A phenylalanine on one of the target's helices stood out at the binding site, forming a nonpolar patch with a nearby proline and isoleucine beside a strand surface rich in aspartate. The target was a polymerase beta nucleotidyltransferase domain-containing protein from Sporomusa, and the binder was an 82-residue minibinder. All structures and outcomes here were computed, and none was measured.

Target sequence: MMDIHPRHEHIVKTILRRHVPDAAVYAFGSRVALTAKPHSDLDLVIVGKEEIPIHCMHLLEEAFADSDLPFRVDVLDWHVIPDDFRKHIIKCREAICTGDGSR

Starting binder: SNRTPREVAEEVIELMKEDDGAASLRFFLYAKRNPDKAEEVYKLMLEIIKYDESFTERDREKATRIREKAFKTWEAFRRRQQ

In silico complex, binder last:
């Protein structure tokens, strides 16, 4: 279970579907570990079939920065981060998007 | 609202007690968004370790490795943006 208001979750999912519809996306960090404060960052990892083009990642980051969310959203590309980060994320993560273009 | 460098340093130190990987990831995420504050966080981590007798030289070494890993990961990230 992820510590995020449903209204904010809707905004996050809408942005993700627009920018990375074919990628699975997982939350991790404090909002999944249930140690978050109201303004804690939302930490996301994007899992495409391969590395996401850097321009696409920039557009995604801009979309989150321009949104009405009251917290920052950090996005990482699964294929870019070190393996030990991946191993840690797997231990405590929650799926937000499945990557089949679904809602 | 922005986390202060001290708040981040305290969070990373707490994570170091259980999982160096988690500590490294947390430091990296902050440094990625706040590159000009990353050294301040590291210095605060060392300060916390120095003045709390429950920590050892191994904890100082862990803090240093966490910074080094974050720096290497950040350098690789920057090269991709060129």
């Amino acid at each position: 279970m992820m510590d995020i208001h449903p209204r904010h979750e809707h905004i996050v999912k809408t942005i993700l579907r627009r920018h990375v519809p074919d990628a699975a996306v997982y939350a991790f960090g404090s909002r999944v570990a249930l140690t978050a404060k109201p303004h804690s960052d939302l930490d996301l990892v994007i899992v495409g079939k391969e590395e996401i083009p850097i321009h696409c990642m920039h557009l995604l980051e801009e979309a989150f920065a321009d949104s009405d969310l009251p917290f920052r959203v950090d996005v990482l590309d699964w294929h870019v981060i070190p393996d030990d980060f991946r191993k840690h994320i797997i231990k405590c993560r929650e799926a937000i998007c499945t990557g089949d273009g679904s809602r | 609202s922005n986390r202060t460098p001290r708040e981040v340093a305290e969070e990373v130190i707490e994570l170091m007690k259980e999982d160096d990987g988690a500590a490294s990831l947390r430091f990296f995420l902050y440094a990625k968004r706040n590159p000009d504050k990353a050294e301040e966080v590291y210095k605060l981590m060392l300060e916390i370790i120095k003045y709390d007798e429950s920590f050892t030289e191994r904890d100082r070494e862990k803090a240093t490795r966490i910074r080094e890993k974050a720096f290497k990961t950040w350098e690789a990230f920057r090269r991709r943006q060129q």

Helix 2 of the binder lay across the target's F28, L76, F85 and H88, while helix 4 passed the target's P82 and reached E51. Each candidate was made from the best design so far, called the template, and compared with it. Mutations always refer to the binder.

## Candidate 1: positions 22, 29, 34 and 80

What A22→L/L29→Y/N34→D/R80→I produced was far weaker predicted binding. Binder A22 had rested against target H88, L29 against target F28 and L76, and R80 had formed a salt bridge with target E51; loop residue N34 had no steady contact. Larger side chains may have crowded the first two sites, and isoleucine could not replace arginine's charge. No reliable complex emerged to separate these possibilities.

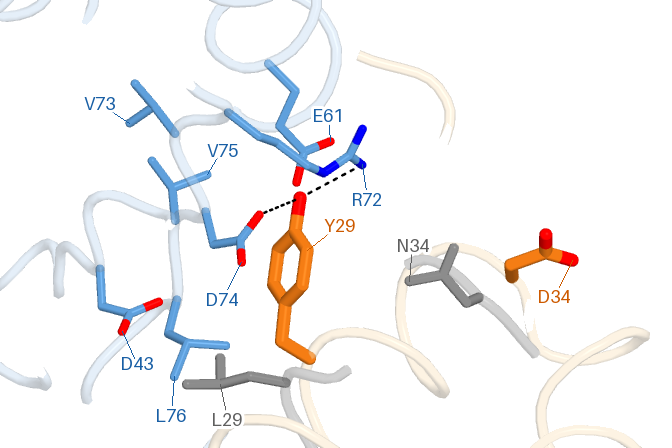
L29→Y and N34→D near target E61, R72, D74 and L76, with old side chains gray, new ones orange and target residues blue. These views use one predicted model apiece and draw its polar contacts as dashes; the discussion ignores those that don't recur across predictions.

## Candidate 2: positions 25 and 32

The modelled grip of the L25→A/K32→R variant loosened, and its position on the target became uncertain. Binder L25 had nestled among target F28, F85 and I89, a space that alanine probably left partly empty. Binder K32 had paired with target E61 while lying against L76. Arginine kept the charge but altered the shape, so either mutation could have contributed.

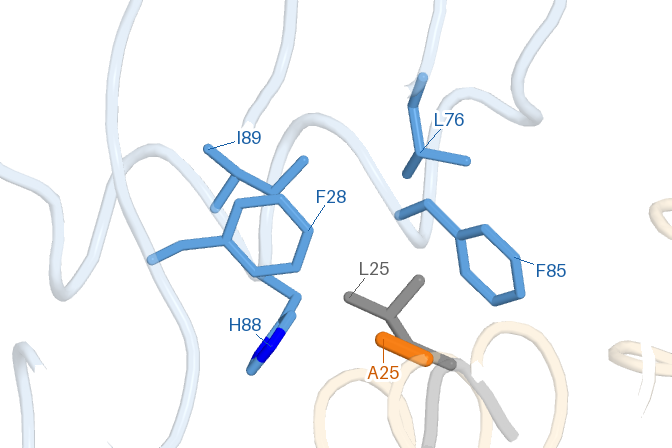
L25→A among target F28, F85, H88 and I89.

## Candidate 3: position 67

R67→A was a predicted gain for binding and entered the template. Neither residue at this helix 4 position touched the target steadily, and binder K69 actually lost its packing against target P82 and D84. Alanine favors helices and may have steadied this one, but the contacts did not explain the gain.

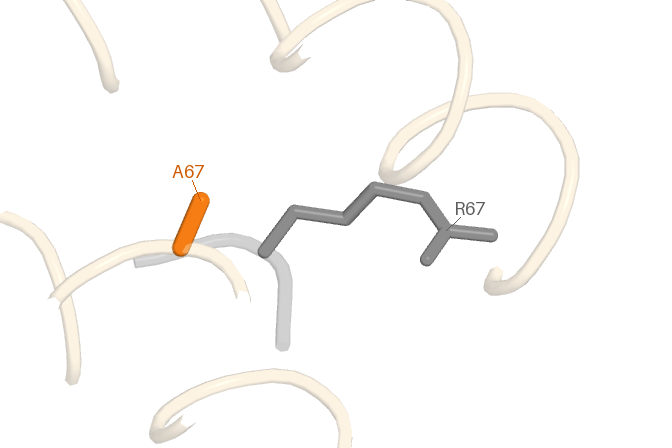
R67→A, with no target residue close enough to draw.

## Candidate 4: positions 20 and 28

D20→E/F28→H produced tighter predicted binding, and both mutations were carried forward. In helix 2, the binder's F28 had touched target L76 and F85, whereas histidine kept a flat ring against F85 alone. Binder D20 had made no steady contact, and the longer glutamate approached target D84, a like charge. Neither change looked helpful from the contacts, so the reason remained open.

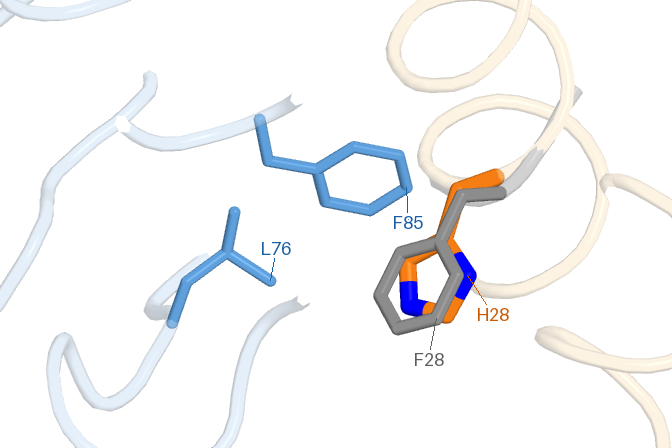
Binder F28→H beside target L76 and F85.

## Candidate 5: positions 25 and 32

With L25→W/K32→L, the computed grip loosened greatly and no dependable pose remained. Tryptophan was possibly too large for the space that leucine had filled among target F28, F85, H88 and I89. At binder position 32, leucine could in principle still cover target L76, but it had no charge to offer E61.

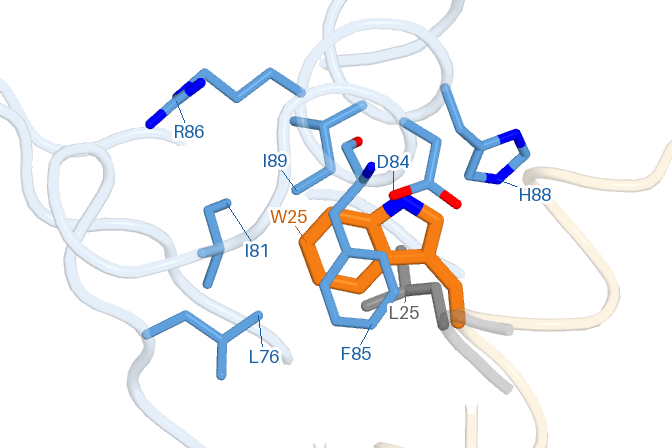
L25→W near target L76, F85, H88 and I89, with the variant laid onto the template's pose.

## Candidate 6: positions 21 and 81

G21→W/Q81→R was a large predicted loss for binding. Binder G21 had only grazed target D84, F85 and H88, and Q81 had grazed I54 and H58. Tryptophan now pressed against D84 and H88, and arginine against I54. However, binder D19 lost its hydrogen bond to target H88 and its salt bridge to K91, and binder A22 left H88. The new bulk appeared to displace existing contacts.

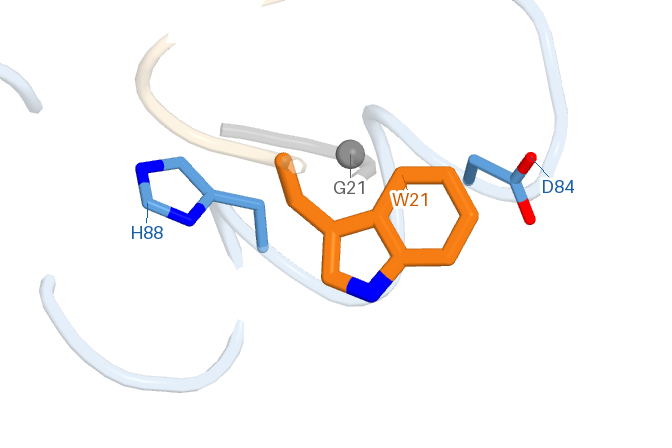
G21→W beside target D84 and H88.

## Candidate 7: positions 21, 22, 32 and 80

The result of G21→K/A22→W/K32→E/R80→E was much weaker predicted binding, without a credible complex. Binder K32 and R80 had paired with target E61 and E51, respectively, so both charge reversals would set acid against acid. Long or bulky side chains also replaced small ones near target H88. Any of these changes could have done harm.

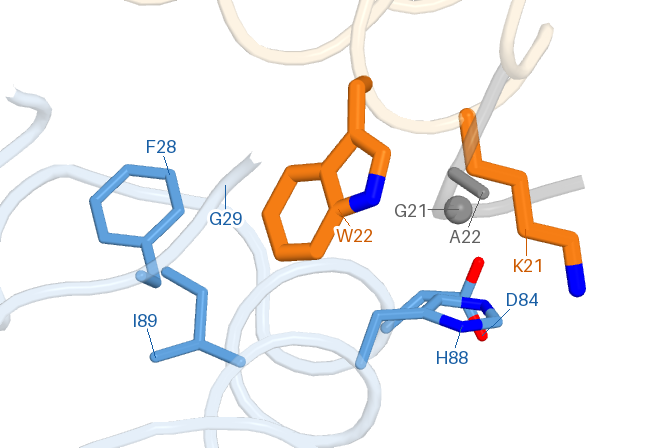
A22→W and G21→K near target F28, D84, H88 and I89.

## Candidate 8: positions 71 and 78

The predicted grip of the F71→W/R78→L variant tightened, and it became the template. Both positions lay in helix 4 and had no steady target contact before or after. Larger aromatic and more nonpolar side chains might have improved the binder's own packing, though the interface offered no explanation.

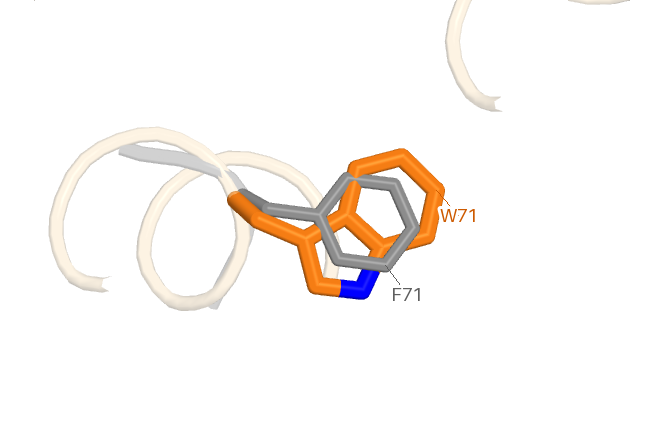
F71→W, with no target residue within drawing range.

## Candidate 9: position 24

In the model, S24→N was a loss for binding. Like serine, asparagine sat against target F85, and it added a hydrogen bond to D84. Farther along helix 2, however, binder L29 lost contact with target F28. The larger side chain may have shifted the helix, costing more than the new bond supplied.

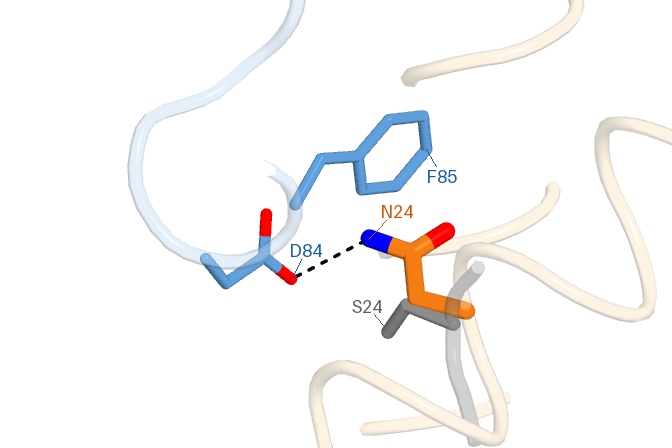
S24→N beside target D84 and F85.

## Candidate 10: positions 21 and 73

What G21→N/T73→F yielded was far weaker computed binding. Asparagine leaned on target D84, which glycine had only brushed, and phenylalanine met the same target residues as threonine, P82 and F85. No loss of packing accounted for the decline, although either larger side chain might have held the surfaces apart.

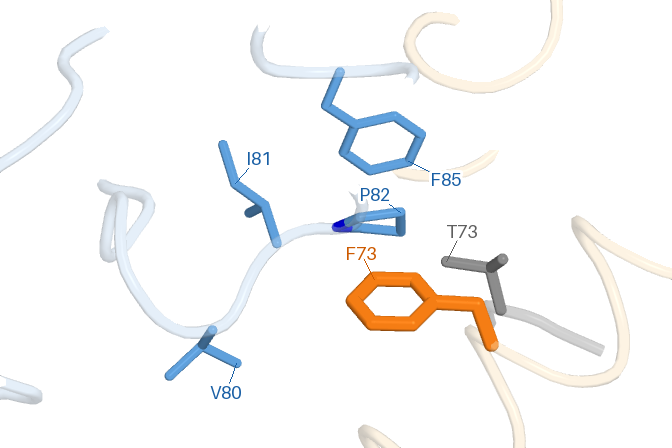
T73→F near target V80, P82 and F85.

## Candidate 11: positions 25, 29, 32 and 33

The L25→K/L29→K/K32→R/R33→Y variant lost much of its predicted grip and could not be placed reliably. Lysines brought charge to where the binder's leucines had covered nonpolar target F28, L76, F85 and I89, and arginine altered the partner of target E61. Binder R33 had formed salt bridges with target D41, D43 and D74 and a backbone hydrogen bond with R72. Uncharged tyrosine was probably a poor match for that acidic cluster.

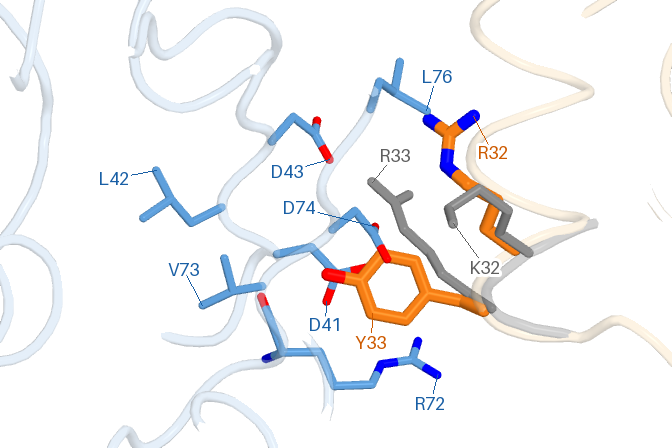
R33→Y and K32→R near target D41, D43, R72, D74 and L76, with the variant laid onto the template's pose.

## Candidate 12: positions 21 and 22

G21→Q/A22→W amounted to a large loss in predicted binding. Glutamine merely skimmed target D84, K87, H88 and K91, while tryptophan took over alanine's contact with H88. Binder D19 lost its salt bridge to target K91, and binder R33 its backbone hydrogen bond to target R72. Bulk at the start of helix 2 apparently disturbed contacts along its length.

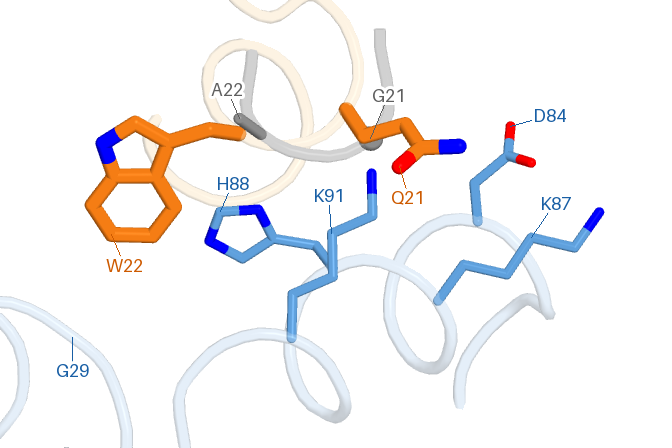
G21→Q and A22→W near target D84, K87, H88 and K91.

## Candidate 13: positions 1, 19, 22 and 28

S1→N/D19→A/A22→R/H28→K gave far weaker predicted binding and no trustworthy pose. Binder S1 had no steady contact in this template, but alanine at 19 removed the carboxylate that had engaged target H88 and K91. Arginine added bulk and positive charge beside H88, and lysine replaced the ring lying on target F85. Their individual effects could not be distinguished.

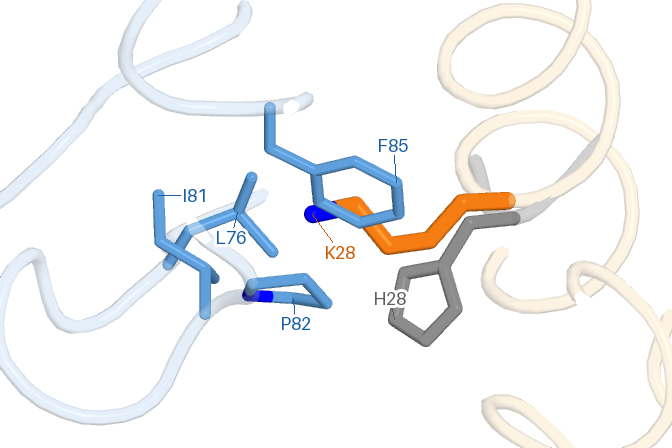
H28→K near target L76, P82 and F85, with the variant laid onto the template's pose.

## Candidate 14: position 32

The modelled grip of the K32→E variant loosened sharply, leaving no reliable complex. Lysine had laid its hydrocarbon stem on target L76 and paired its amino group with E61, an attraction that glutamate would turn into repulsion. This single mutation showed that reversing the charge here was enough to undo the predicted interface.

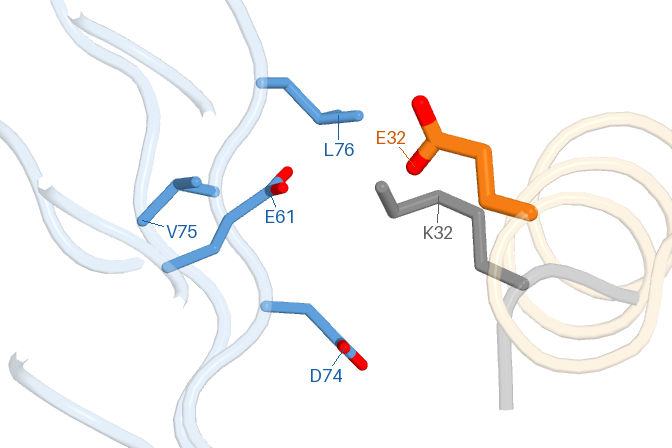
K32→E near target E61, D74 and L76.

## Candidate 15: positions 1, 25, 29 and 80

By prediction, S1→F/L25→E/L29→I/R80→A was a major loss for binding, and the pose was uncertain. Glutamate at 25 would bury a charge among target F28, F85 and I89, which was likely costly. Isoleucine changed the shape presented to target F28 and L76, and alanine removed the salt bridge to target E51. Position 1 had offered no steady contact to lose.

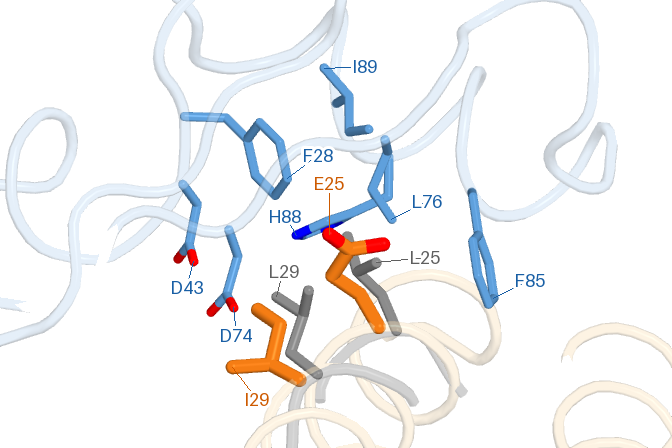
L25→E and L29→I near target F28, L76, F85 and I89, with the variant laid onto the template's pose.

## Candidate 16: positions 19, 58, 73 and 77

What D19→E/R58→E/T73→V/F77→Y produced was tighter predicted binding, and the whole set joined the template. In the loop before helix 2, glutamate preserved aspartate's bonds to target H88 and K91 and also lay against H88. In helix 4, valine offered target P82 and F85 a fully nonpolar side chain of threonine's size. Tyrosine newly brushed target E61, while position 58 stayed out of contact. The conservative changes at 19 and 73 were plausible contributors, but neither was tested alone.

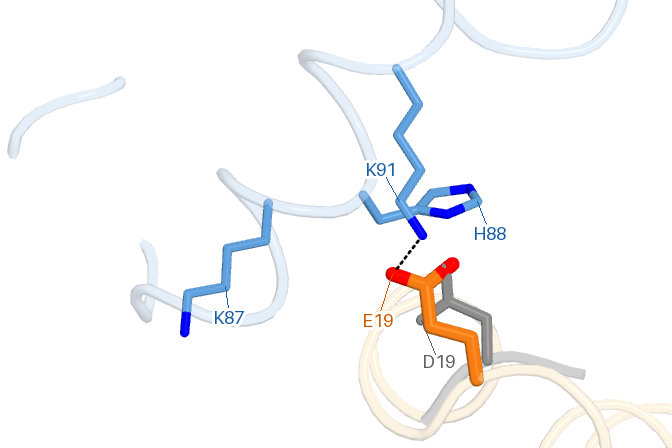
D19→E near target K87, H88 and K91.

## Candidate 17: positions 22 and 81

With A22→M/Q81→R, the predicted grip slackened greatly. Methionine still touched target H88, while arginine traded glutamine's hydrogen bond with target H58 for a salt bridge with E61. That acid was already the partner of binder K32, so the new pairing may have added little. Methionine may also have been too large for alanine's place.

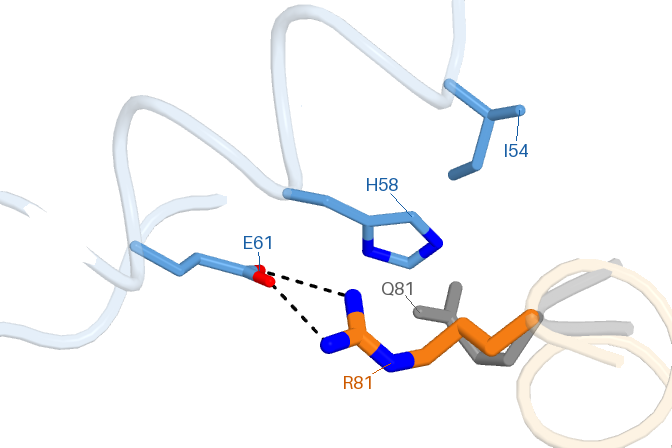
Q81→R near target I54, H58 and E61.

## Candidate 18: positions 20, 33, 73 and 81

E20→S/R33→K/V73→M/Q81→I was a large computed loss for binding. Serine removed the like charge near target D84, and methionine stayed on P82 and F85. Lysine, however, rested on target R72 without arginine's salt bridges to D41, D43 and D74, suggesting that the broad guanidinium group mattered as well as the charge. Isoleucine gave up the hydrogen bond to target H58, and binder K32 slipped off target L76.

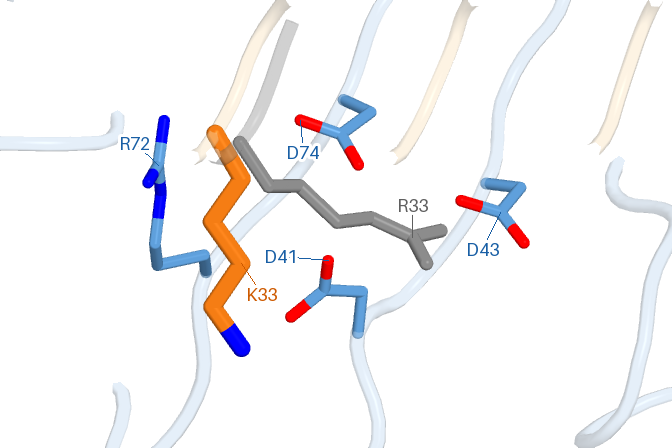
R33→K near target D41, D43, R72 and D74.

## The resulting design

Candidate 16 was the best overall, with a confidently modelled interface and far better predicted binding than the starting binder. It carried D19→E/D20→E/F28→H/R58→E/R67→A/F71→W/T73→V/F77→Y/R78→L.

Final binder: SNRTPREVAEEVIELMKEEEGAASLRFHLYAKRNPDKAEEVYKLMLEIIKYDESFTEEDREKATRIAEKAWKVWEAYLRRQQ

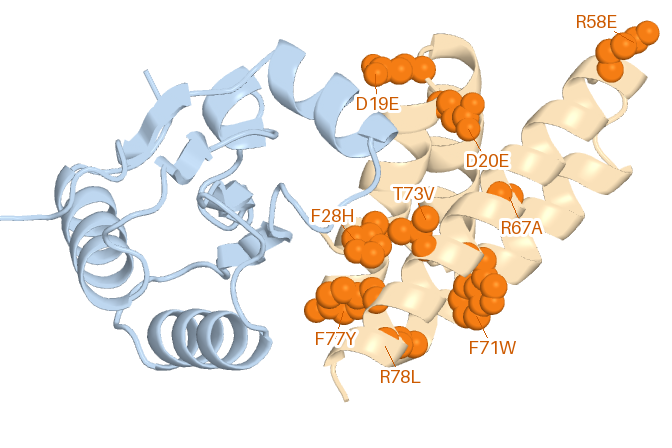
The final complex, with the target pale blue, the binder pale orange and the side chains that differ from the start as orange spheres.

## What the target required

The predictions favored a nonpolar core of moderate size: binder L25 against target F28, F85 and I89, L29 against L76, and V73 against P82 and F85, with a ring at binder position 28 also meeting F85. Around it they favored matched polar partners: binder K32 for target E61, R33 for D41, D43 and D74, K69 for D84, R80 for E51, Q81 for H58, and an acid at 19 for H88 and K91.

They also favored keeping binder G21, A22 and S24 small; in the final model, serine itself formed a hydrogen bond with target D84. The changes to avoid were added bulk at these positions, charge or a very different size at 25, and loss or reversal of the basic residues facing the target's acids. Only S24→N and K32→E isolated such losses, so the other preferences were inferred from combined mutations. Changes in helix 4 away from the target also improved predicted binding, for reasons the contacts did not reveal.